# Substitutions in a minibinder against a DUF4326 domain-containing protein

The target was a DUF4326 domain-containing protein from Actinomycetes.

Target sequence: MPERIQRKRTAGWRKPEGAIYVGRPTKWGSPFVVGALADRRYMGLVEQIVIEDRAHSVRLYRDWLANPATCFMTGFYAIHPRLLDLSELAGHDLACWCPLDQPCHADVLLEIANA

Starting binder sequence: RLDLSLVRLLIDGMTREEAEEILEDNPEFVVARFPVELDGVEREAAIMETPNFINPIIIDGDSATVYSMPNIGDPNLVELAAEELSEGRIDELR

In silico complex, binder last:
Amino acid sequence: MPERIQRKRTAGWRKPEGAIYVGRPTKWGSPFVVGALADRRYMGLVEQIVIEDRAHSVRLYRDWLANPATCFMTGFYAIHPRLLDLSELAGHDLACWCPLDQPCHADVLLEIANA
Amino acid sequence: RLDLSLVRLLIDGMTREEAEEILEDNPEFVVARFPVELDGVEREAAIMETPNFINPIIIDGDSATVYSMPNIGDPNLVELAAEELSEGRIDELR
């Protein structure tokens, strides 16, 4: 089963061959930063959201990927999500900075890509 | 011209080595690389464009700063970001 890998800054650490880094600035990166605001737009309704913790950020990332009719606004400009082809990630370990015992958007990518 | 002062930027710090690895691993999304001069110091700039984001990147010595802004589909957005980087105004893209 593909796994999440924590990218380390220790000397000698290298991303395993075949693993894909999914943090910013790659196309897989999450725009939902803890402590920031995001405006969810759906069918002309706008809801302002304060992102409270990692779990909340991850839930927003899941909702963003799952509902193509929903987009999030950052600041005064609407972001129109472009569908990502998550099949590109199937079978690959995914690397990110998040500790393995904490929620990470890569967990969402693993779940959806390998379902 | 598009008013980017109203766009919210996400800011991430990383090492030069980390930034260079990302650029090397994702060459299809790197749309520009060029030198910039800030406060008399020459630095390296890059811009990544993915379906959802424009990512200006400044590499300064052993450090890199990655900015993330929404890709709103404006064909001039990459050029405007390059101009802001070149003129040292990237902090005004908030």

Every structure and binding effect described here was predicted by computer, not measured.

## Isoleucine in place of Asp12

The first variant put isoleucine in place of Asp12, on the binder's first strand, and predicted affinity was far lower. The aspartate had formed a salt bridge with target Arg24. Isoleucine carried no charge to pair with it, which may explain why no reliable binding pose emerged.

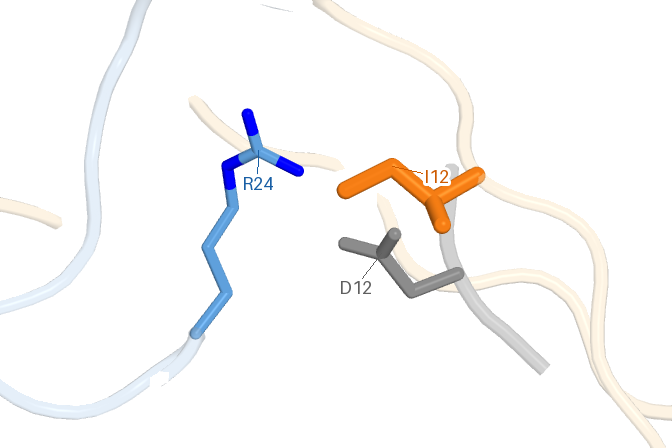
Isoleucine (orange) in place of binder Asp12 (gray), with target Arg24 (blue). Dashes in these pictures mark polar contacts in a single prediction; the discussion ignores those that don't recur across predictions.

## Isoleucine in place of Leu6

Isoleucine in place of Leu6, in the binder's first helix, greatly underperformed the starting design in silico. The leucine had only grazed target Phe76 and Tyr77, yet the variant could not be placed with confidence. The contacts did not explain so large an effect.

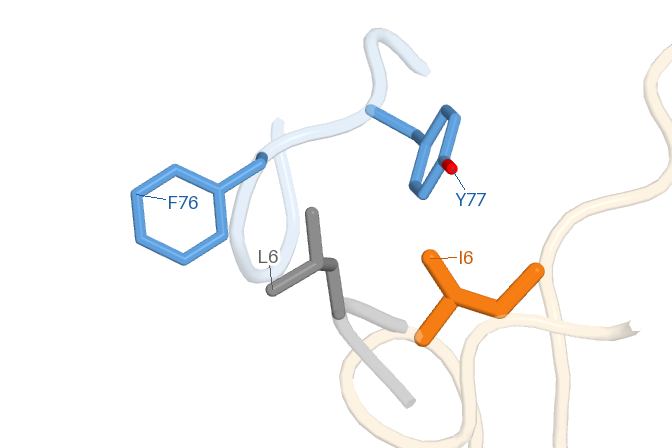
Isoleucine in place of binder Leu6, overlaid on the earlier pose, with target Phe76 and Tyr77.

## Valine in place of Asp3, isoleucine in place of Leu10

Next came valine in place of Asp3 in the binder's first helix and isoleucine in place of Leu10 on its first strand. Predicted affinity was higher, and both were carried forward.

Position 3 made no lasting contact before or after. Ile10 kept the leucine's contacts with target Arg24, Pro31 and Val33 and also reached Phe76, while binder Pro51 lost touch with target Lys27. Fuller hydrophobic packing may have helped, though neither substitution was tested alone.

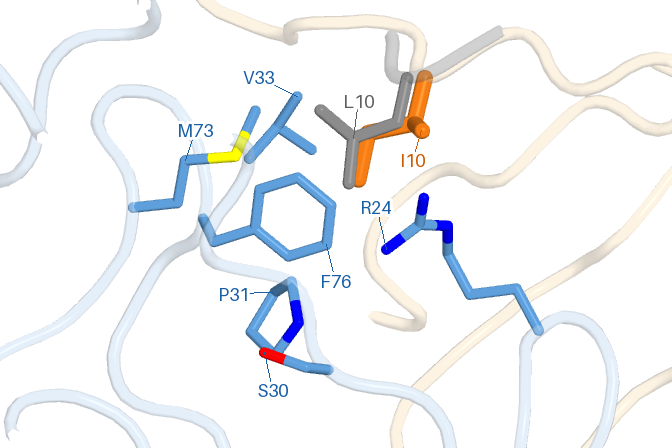
Isoleucine in place of binder Leu10, with target Arg24, Pro31, Val33 and Phe76.

## Methionine in place of Asn55

With methionine in place of Asn55 on the binder's fourth strand, predicted affinity was far lower than for the best design so far. Asparagine had rested against target Pro25. The longer, nonpolar methionine gave no dependable pose, perhaps for lack of room.

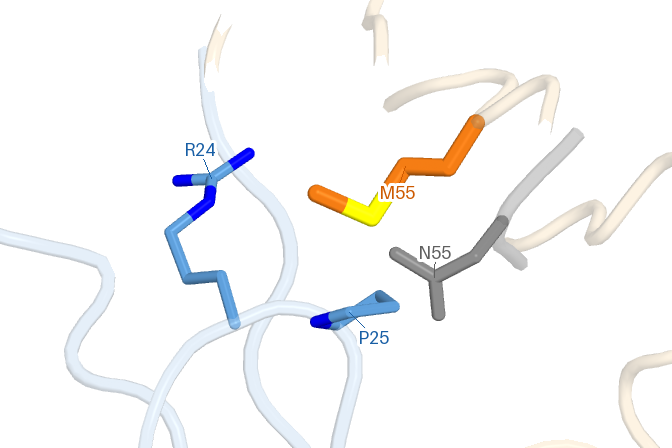
Methionine in place of binder Asn55, with target Arg24 and Pro25.

## Leucine in place of Glu18, tyrosine in place of Glu21

The binder's second helix then took leucine in place of Glu18 and tyrosine in place of Glu21, and the variant underperformed badly in silico. Glu18 had formed a salt bridge with target Arg9 and leaned on Trp97; Glu21 had paired with target Arg7 and Lys15. Removing both charges opposite this basic patch probably accounted for the loss of a credible pose.

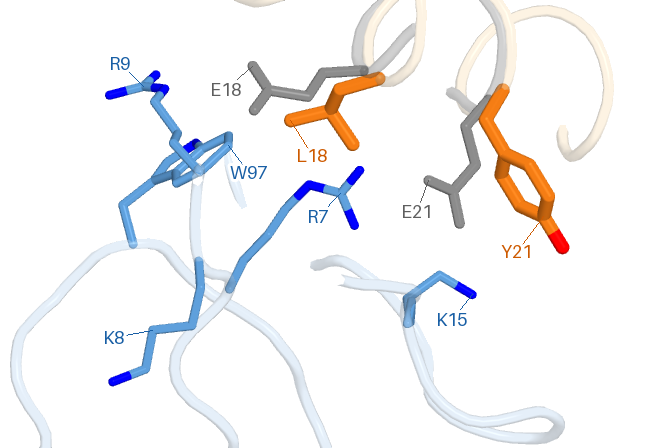
Leucine and tyrosine in place of binder Glu18 and Glu21, overlaid on the earlier pose, with target Arg7, Arg9, Lys15 and Trp97.

## Tyrosine in place of Asp25

One turn along, tyrosine in place of binder Asp25 gave much lower predicted affinity. The aspartate had formed a salt bridge with target Lys15. A neutral ring presumably could not supply that attraction, and the binder's placement became uncertain.

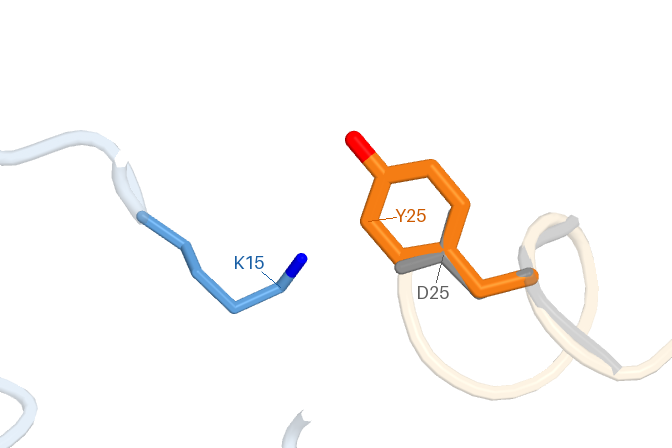
Tyrosine in place of binder Asp25, overlaid on the earlier pose, with target Lys15.

## Glutamine in place of Ser68

On the binder's fifth strand, glutamine in place of Ser68 underperformed by a wide margin in silico. Serine had only brushed target Arg24 and Phe76. No trustworthy complex emerged with glutamine, possibly because the space suited only a small side chain.

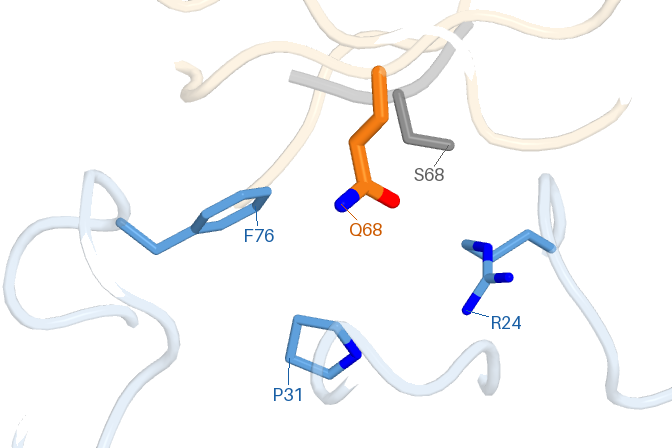
Glutamine in place of binder Ser68, overlaid on the earlier pose, with target Arg24, Pro31 and Phe76.

## Histidine in place of Phe29

Histidine in place of Phe29, in a binder loop, outperformed the best design so far in silico and was kept. Phenylalanine had lain against target Lys27; histidine only skimmed it, while binder Pro51 regained contact with that lysine. A smaller, more polar ring may have let the lysine settle against the neighbouring loop.

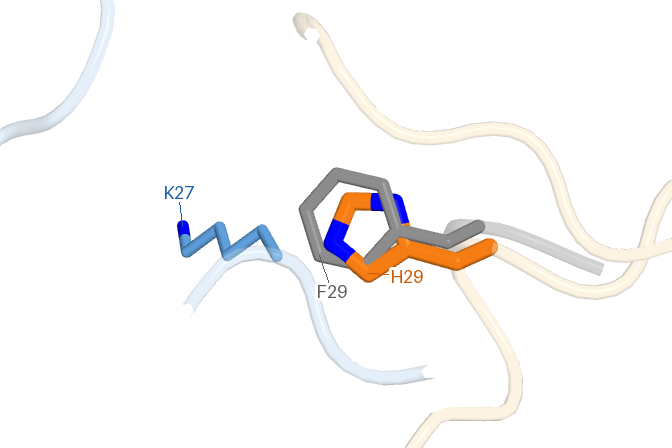
Histidine in place of binder Phe29, with target Lys27.

## Valine in place of Met48, tryptophan in place of Val66

This variant combined valine in place of Met48 with tryptophan in place of Val66, on the binder's third and fifth strands. Predicted affinity was far lower. Both original residues had pressed against target Pro25, and shrinking one while enlarging the other may have spoiled that fit, leaving the pose unresolved.

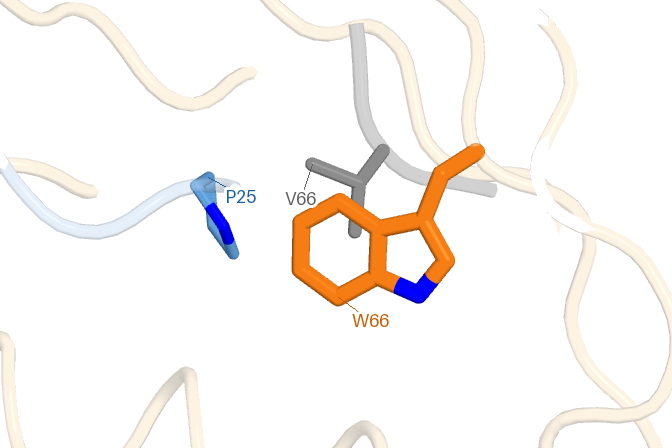
Tryptophan in place of binder Val66, with target Pro25.

## Arginine in place of Pro70

Arginine in place of Pro70, on the binder's fifth strand, underperformed severely in silico. Proline had sat against target Phe76, whereas the variant found no convincing position. A long, charged chain was plausibly a poor replacement for a compact, rigid ring.

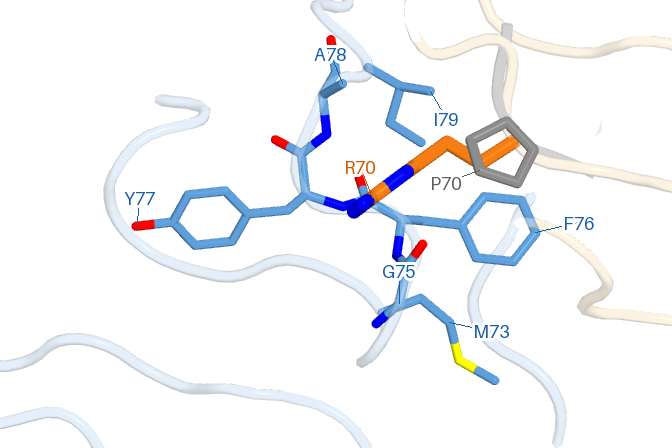
Arginine in place of binder Pro70, overlaid on the earlier pose, with target Phe76, Tyr77 and Ile79.

## Asparagine in place of Arg8, tyrosine in place of Val66

Asparagine in place of Arg8 in a binder loop, together with tyrosine in place of Val66, left predicted affinity much lower. Arg8 had made only glancing contact with target Gly75 and Phe76, while Val66 had met target Pro25. The pose became unreliable. A bulky ring at position 66 was again a suspect, but was never tested alone.

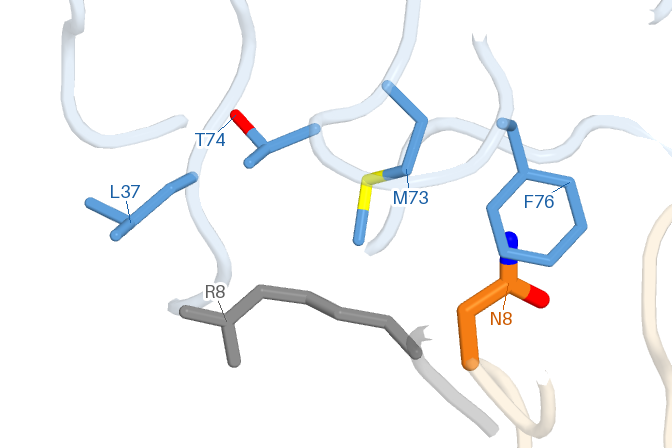
Asparagine in place of binder Arg8, overlaid on the earlier pose, with target Leu37, Thr74 and Phe76.

## Aspartate in place of Met48

With aspartate in place of binder Met48, the design greatly underperformed in silico. Methionine had offered target Pro25 a nonpolar surface. Burying a charge there was probably costly, and no well-defined complex was predicted.

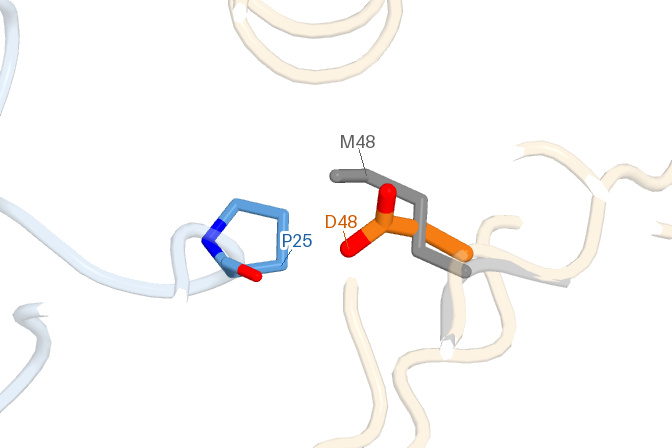
Aspartate in place of binder Met48, overlaid on the earlier pose, with target Pro25.

## Tryptophan in place of Asp12

Back on the binder's first strand, tryptophan in place of Asp12 gave lower predicted affinity. The ring lay against target Arg24 and Pro25, but the salt bridge was gone. Binder Ile10 also lost target Arg24 and Pro31, and binder Met48 lost target Pro25. The new packing apparently did not repay those losses.

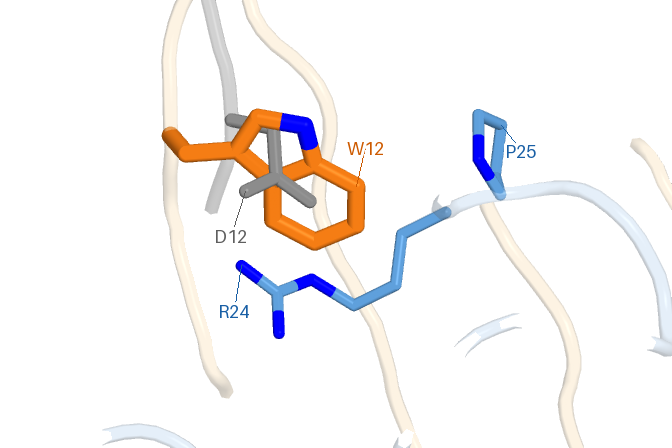
Tryptophan in place of binder Asp12, with target Arg24 and Pro25.

## Isoleucine in place of Ala19, valine in place of Ile22

In the binder's second helix, isoleucine in place of Ala19 and valine in place of Ile22 together outperformed the best design so far in silico. Both were retained.

Alanine had made no consistent contact, whereas Ile19 reached target Pro25. The smaller Val22 still touched target Tyr21 and Pro25, and binder Arg8 came to rest on target Leu37. The pair may have enclosed the proline more snugly, though their separate contributions remained unknown.

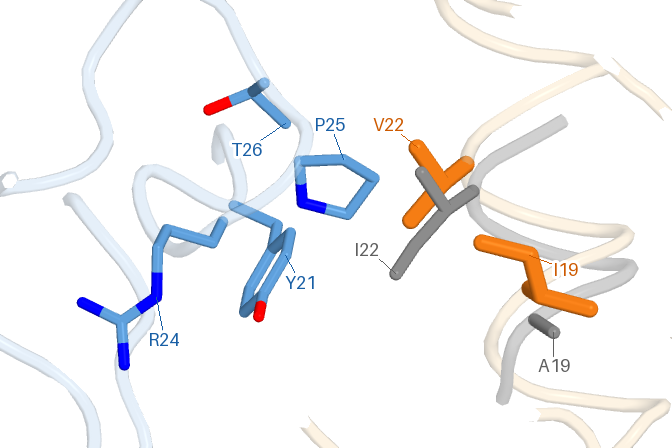
Isoleucine and valine in place of binder Ala19 and Ile22, with target Tyr21 and Pro25.

## Glutamate in place of Met14, isoleucine in place of Phe53

The next variant carried glutamate in place of Met14 and isoleucine in place of Phe53, on the binder's first and fourth strands. Its predicted affinity was far lower. Met14 had lightly touched target Arg9, Tyr21, Arg24 and Pro25, and Phe53 had covered target Pro31. The added charge, the lost aromatic face or both could have left the pose in doubt.

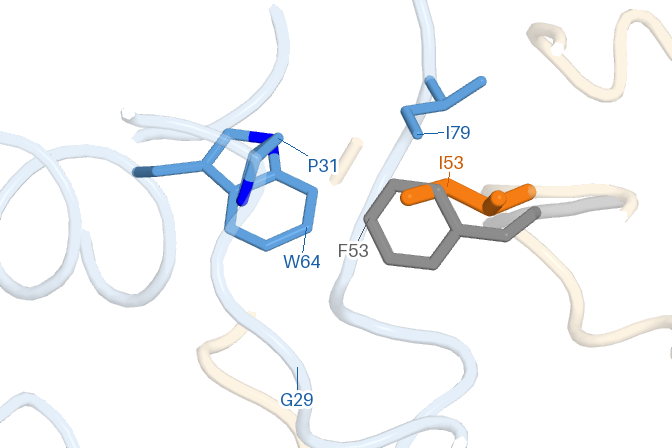
Isoleucine in place of binder Phe53, overlaid on the earlier pose, with target Pro31 and Trp64.

## Tyrosine in place of Ile10, leucine in place of Asn55

A binder with tyrosine in place of Ile10 and leucine in place of Asn55 underperformed heavily in silico. Ile10 had nestled among target Arg24, Pro31, Val33 and Phe76, and Asn55 against target Pro25. No secure placement remained. Tyrosine may have crowded its site, while leucine, like methionine earlier, removed a possibly useful amide.

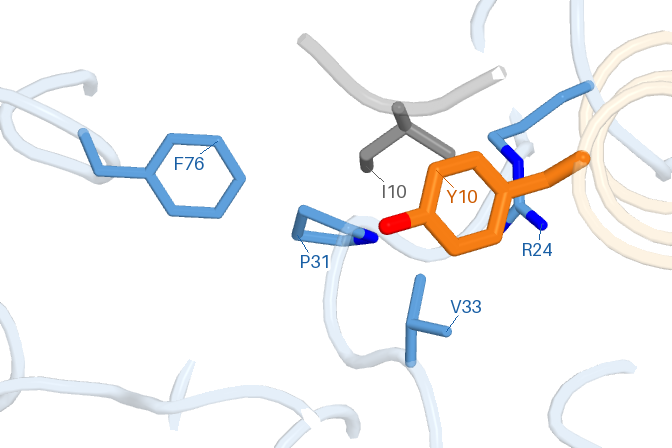
Tyrosine in place of binder Ile10, overlaid on the earlier pose, with target Arg24, Pro31, Val33 and Phe76.

## Tyrosine in place of Asn52

Tyrosine in place of Asn52, in a binder loop, brought much lower predicted affinity. Asparagine had tucked against target Trp64 and Ile79. Despite those hydrophobic neighbours, the ring yielded no reliable pose, perhaps because it was too large.

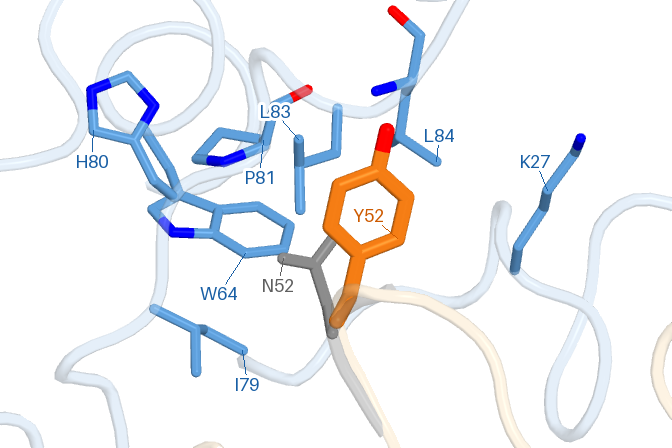
Tyrosine in place of binder Asn52, overlaid on the earlier pose, with target Trp64 and Ile79.

## Valine in place of Met14, aspartate in place of Asn52

With valine in place of Met14 and aspartate in place of Asn52, the binder underperformed sharply in silico. Aspartate kept asparagine's size but brought charge to the site facing target Trp64 and Ile79. Valine shortened a side chain that had only skirted the target. Either could have caused the resulting uncertainty in the pose.

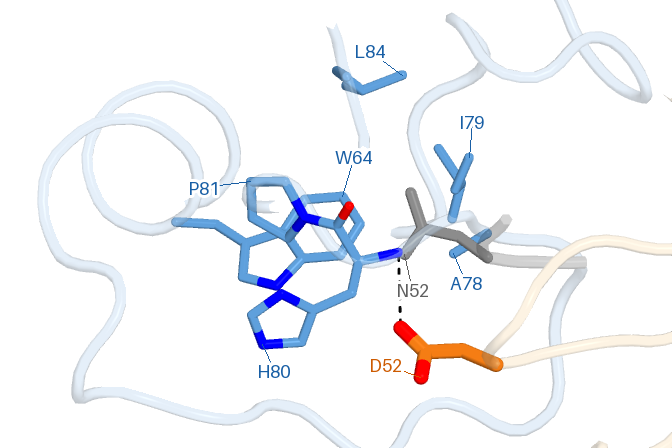
Aspartate in place of binder Asn52, with target Trp64, Ile79 and Pro81.

## Glutamine in place of His29, asparagine in place of Ser68

Glutamine in place of binder His29 and asparagine in place of binder Ser68 made predicted affinity far lower. Where histidine had grazed target Lys27, glutamine lay against target Thr26 and Lys27 and hydrogen-bonded to the backbone of Pro25 and Lys27. However, Asn68 lost serine's faint contact with target Arg24, binder Arg8 left target Leu37, and binder Ile10 left target Pro31. As before, enlarging position 68 may have disturbed the fit, though this pair could not establish that.

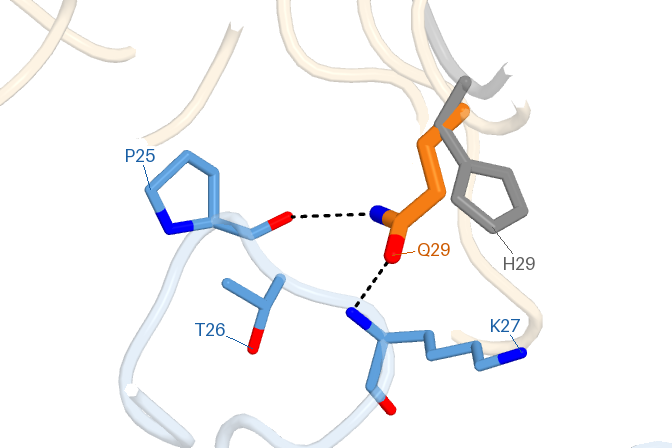
Glutamine in place of binder His29, with target Pro25, Thr26 and Lys27.

## The final design and what the target wanted

The best design overall carried Val3, Ile10, Ile19, Val22 and His29. It far outperformed the starting design in silico, with a confidently predicted interface.

Final binder sequence: RLVLSLVRLIIDGMTREEIEEVLEDNPEHVVARFPVELDGVEREAAIMETPNFINPIIIDGDSATVYSMPNIGDPNLVELAAEELSEGRIDELR

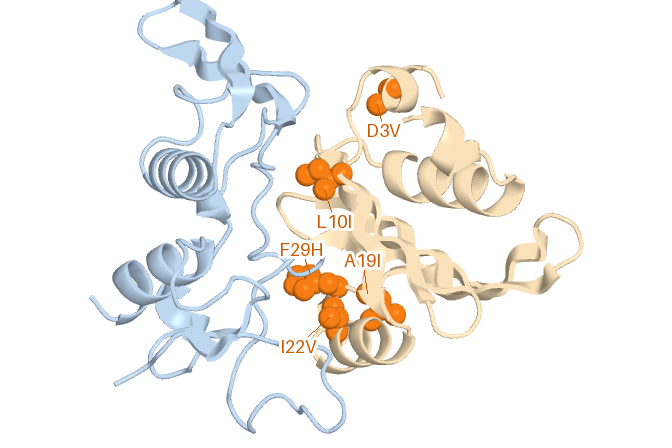
The final complex, with the target pale blue, the binder pale orange and side chains that differ from the start as orange spheres.

The predictions favored acidic binder residues opposite the target's basic ones: Asp12 facing Arg24, Glu18 facing Arg9, Glu21 facing Arg7 and Asp25 facing Lys15. They also favored close, mostly aliphatic packing around target Pro25, supplied by binder Ile19, Val22, Met48 and Val66 alongside Asn55. Binder Ile10, the aromatic Phe53 and the compact Pro70 covered the target's hydrophobic patch of Pro31, Val33 and Phe76. Small, neutral side chains were preferred at binder positions 52 and 68, and histidine at 29.

The predictions argued against trading salt bridges for hydrophobic bulk, bringing charge to nonpolar contacts, and putting large rings where smaller side chains already fitted.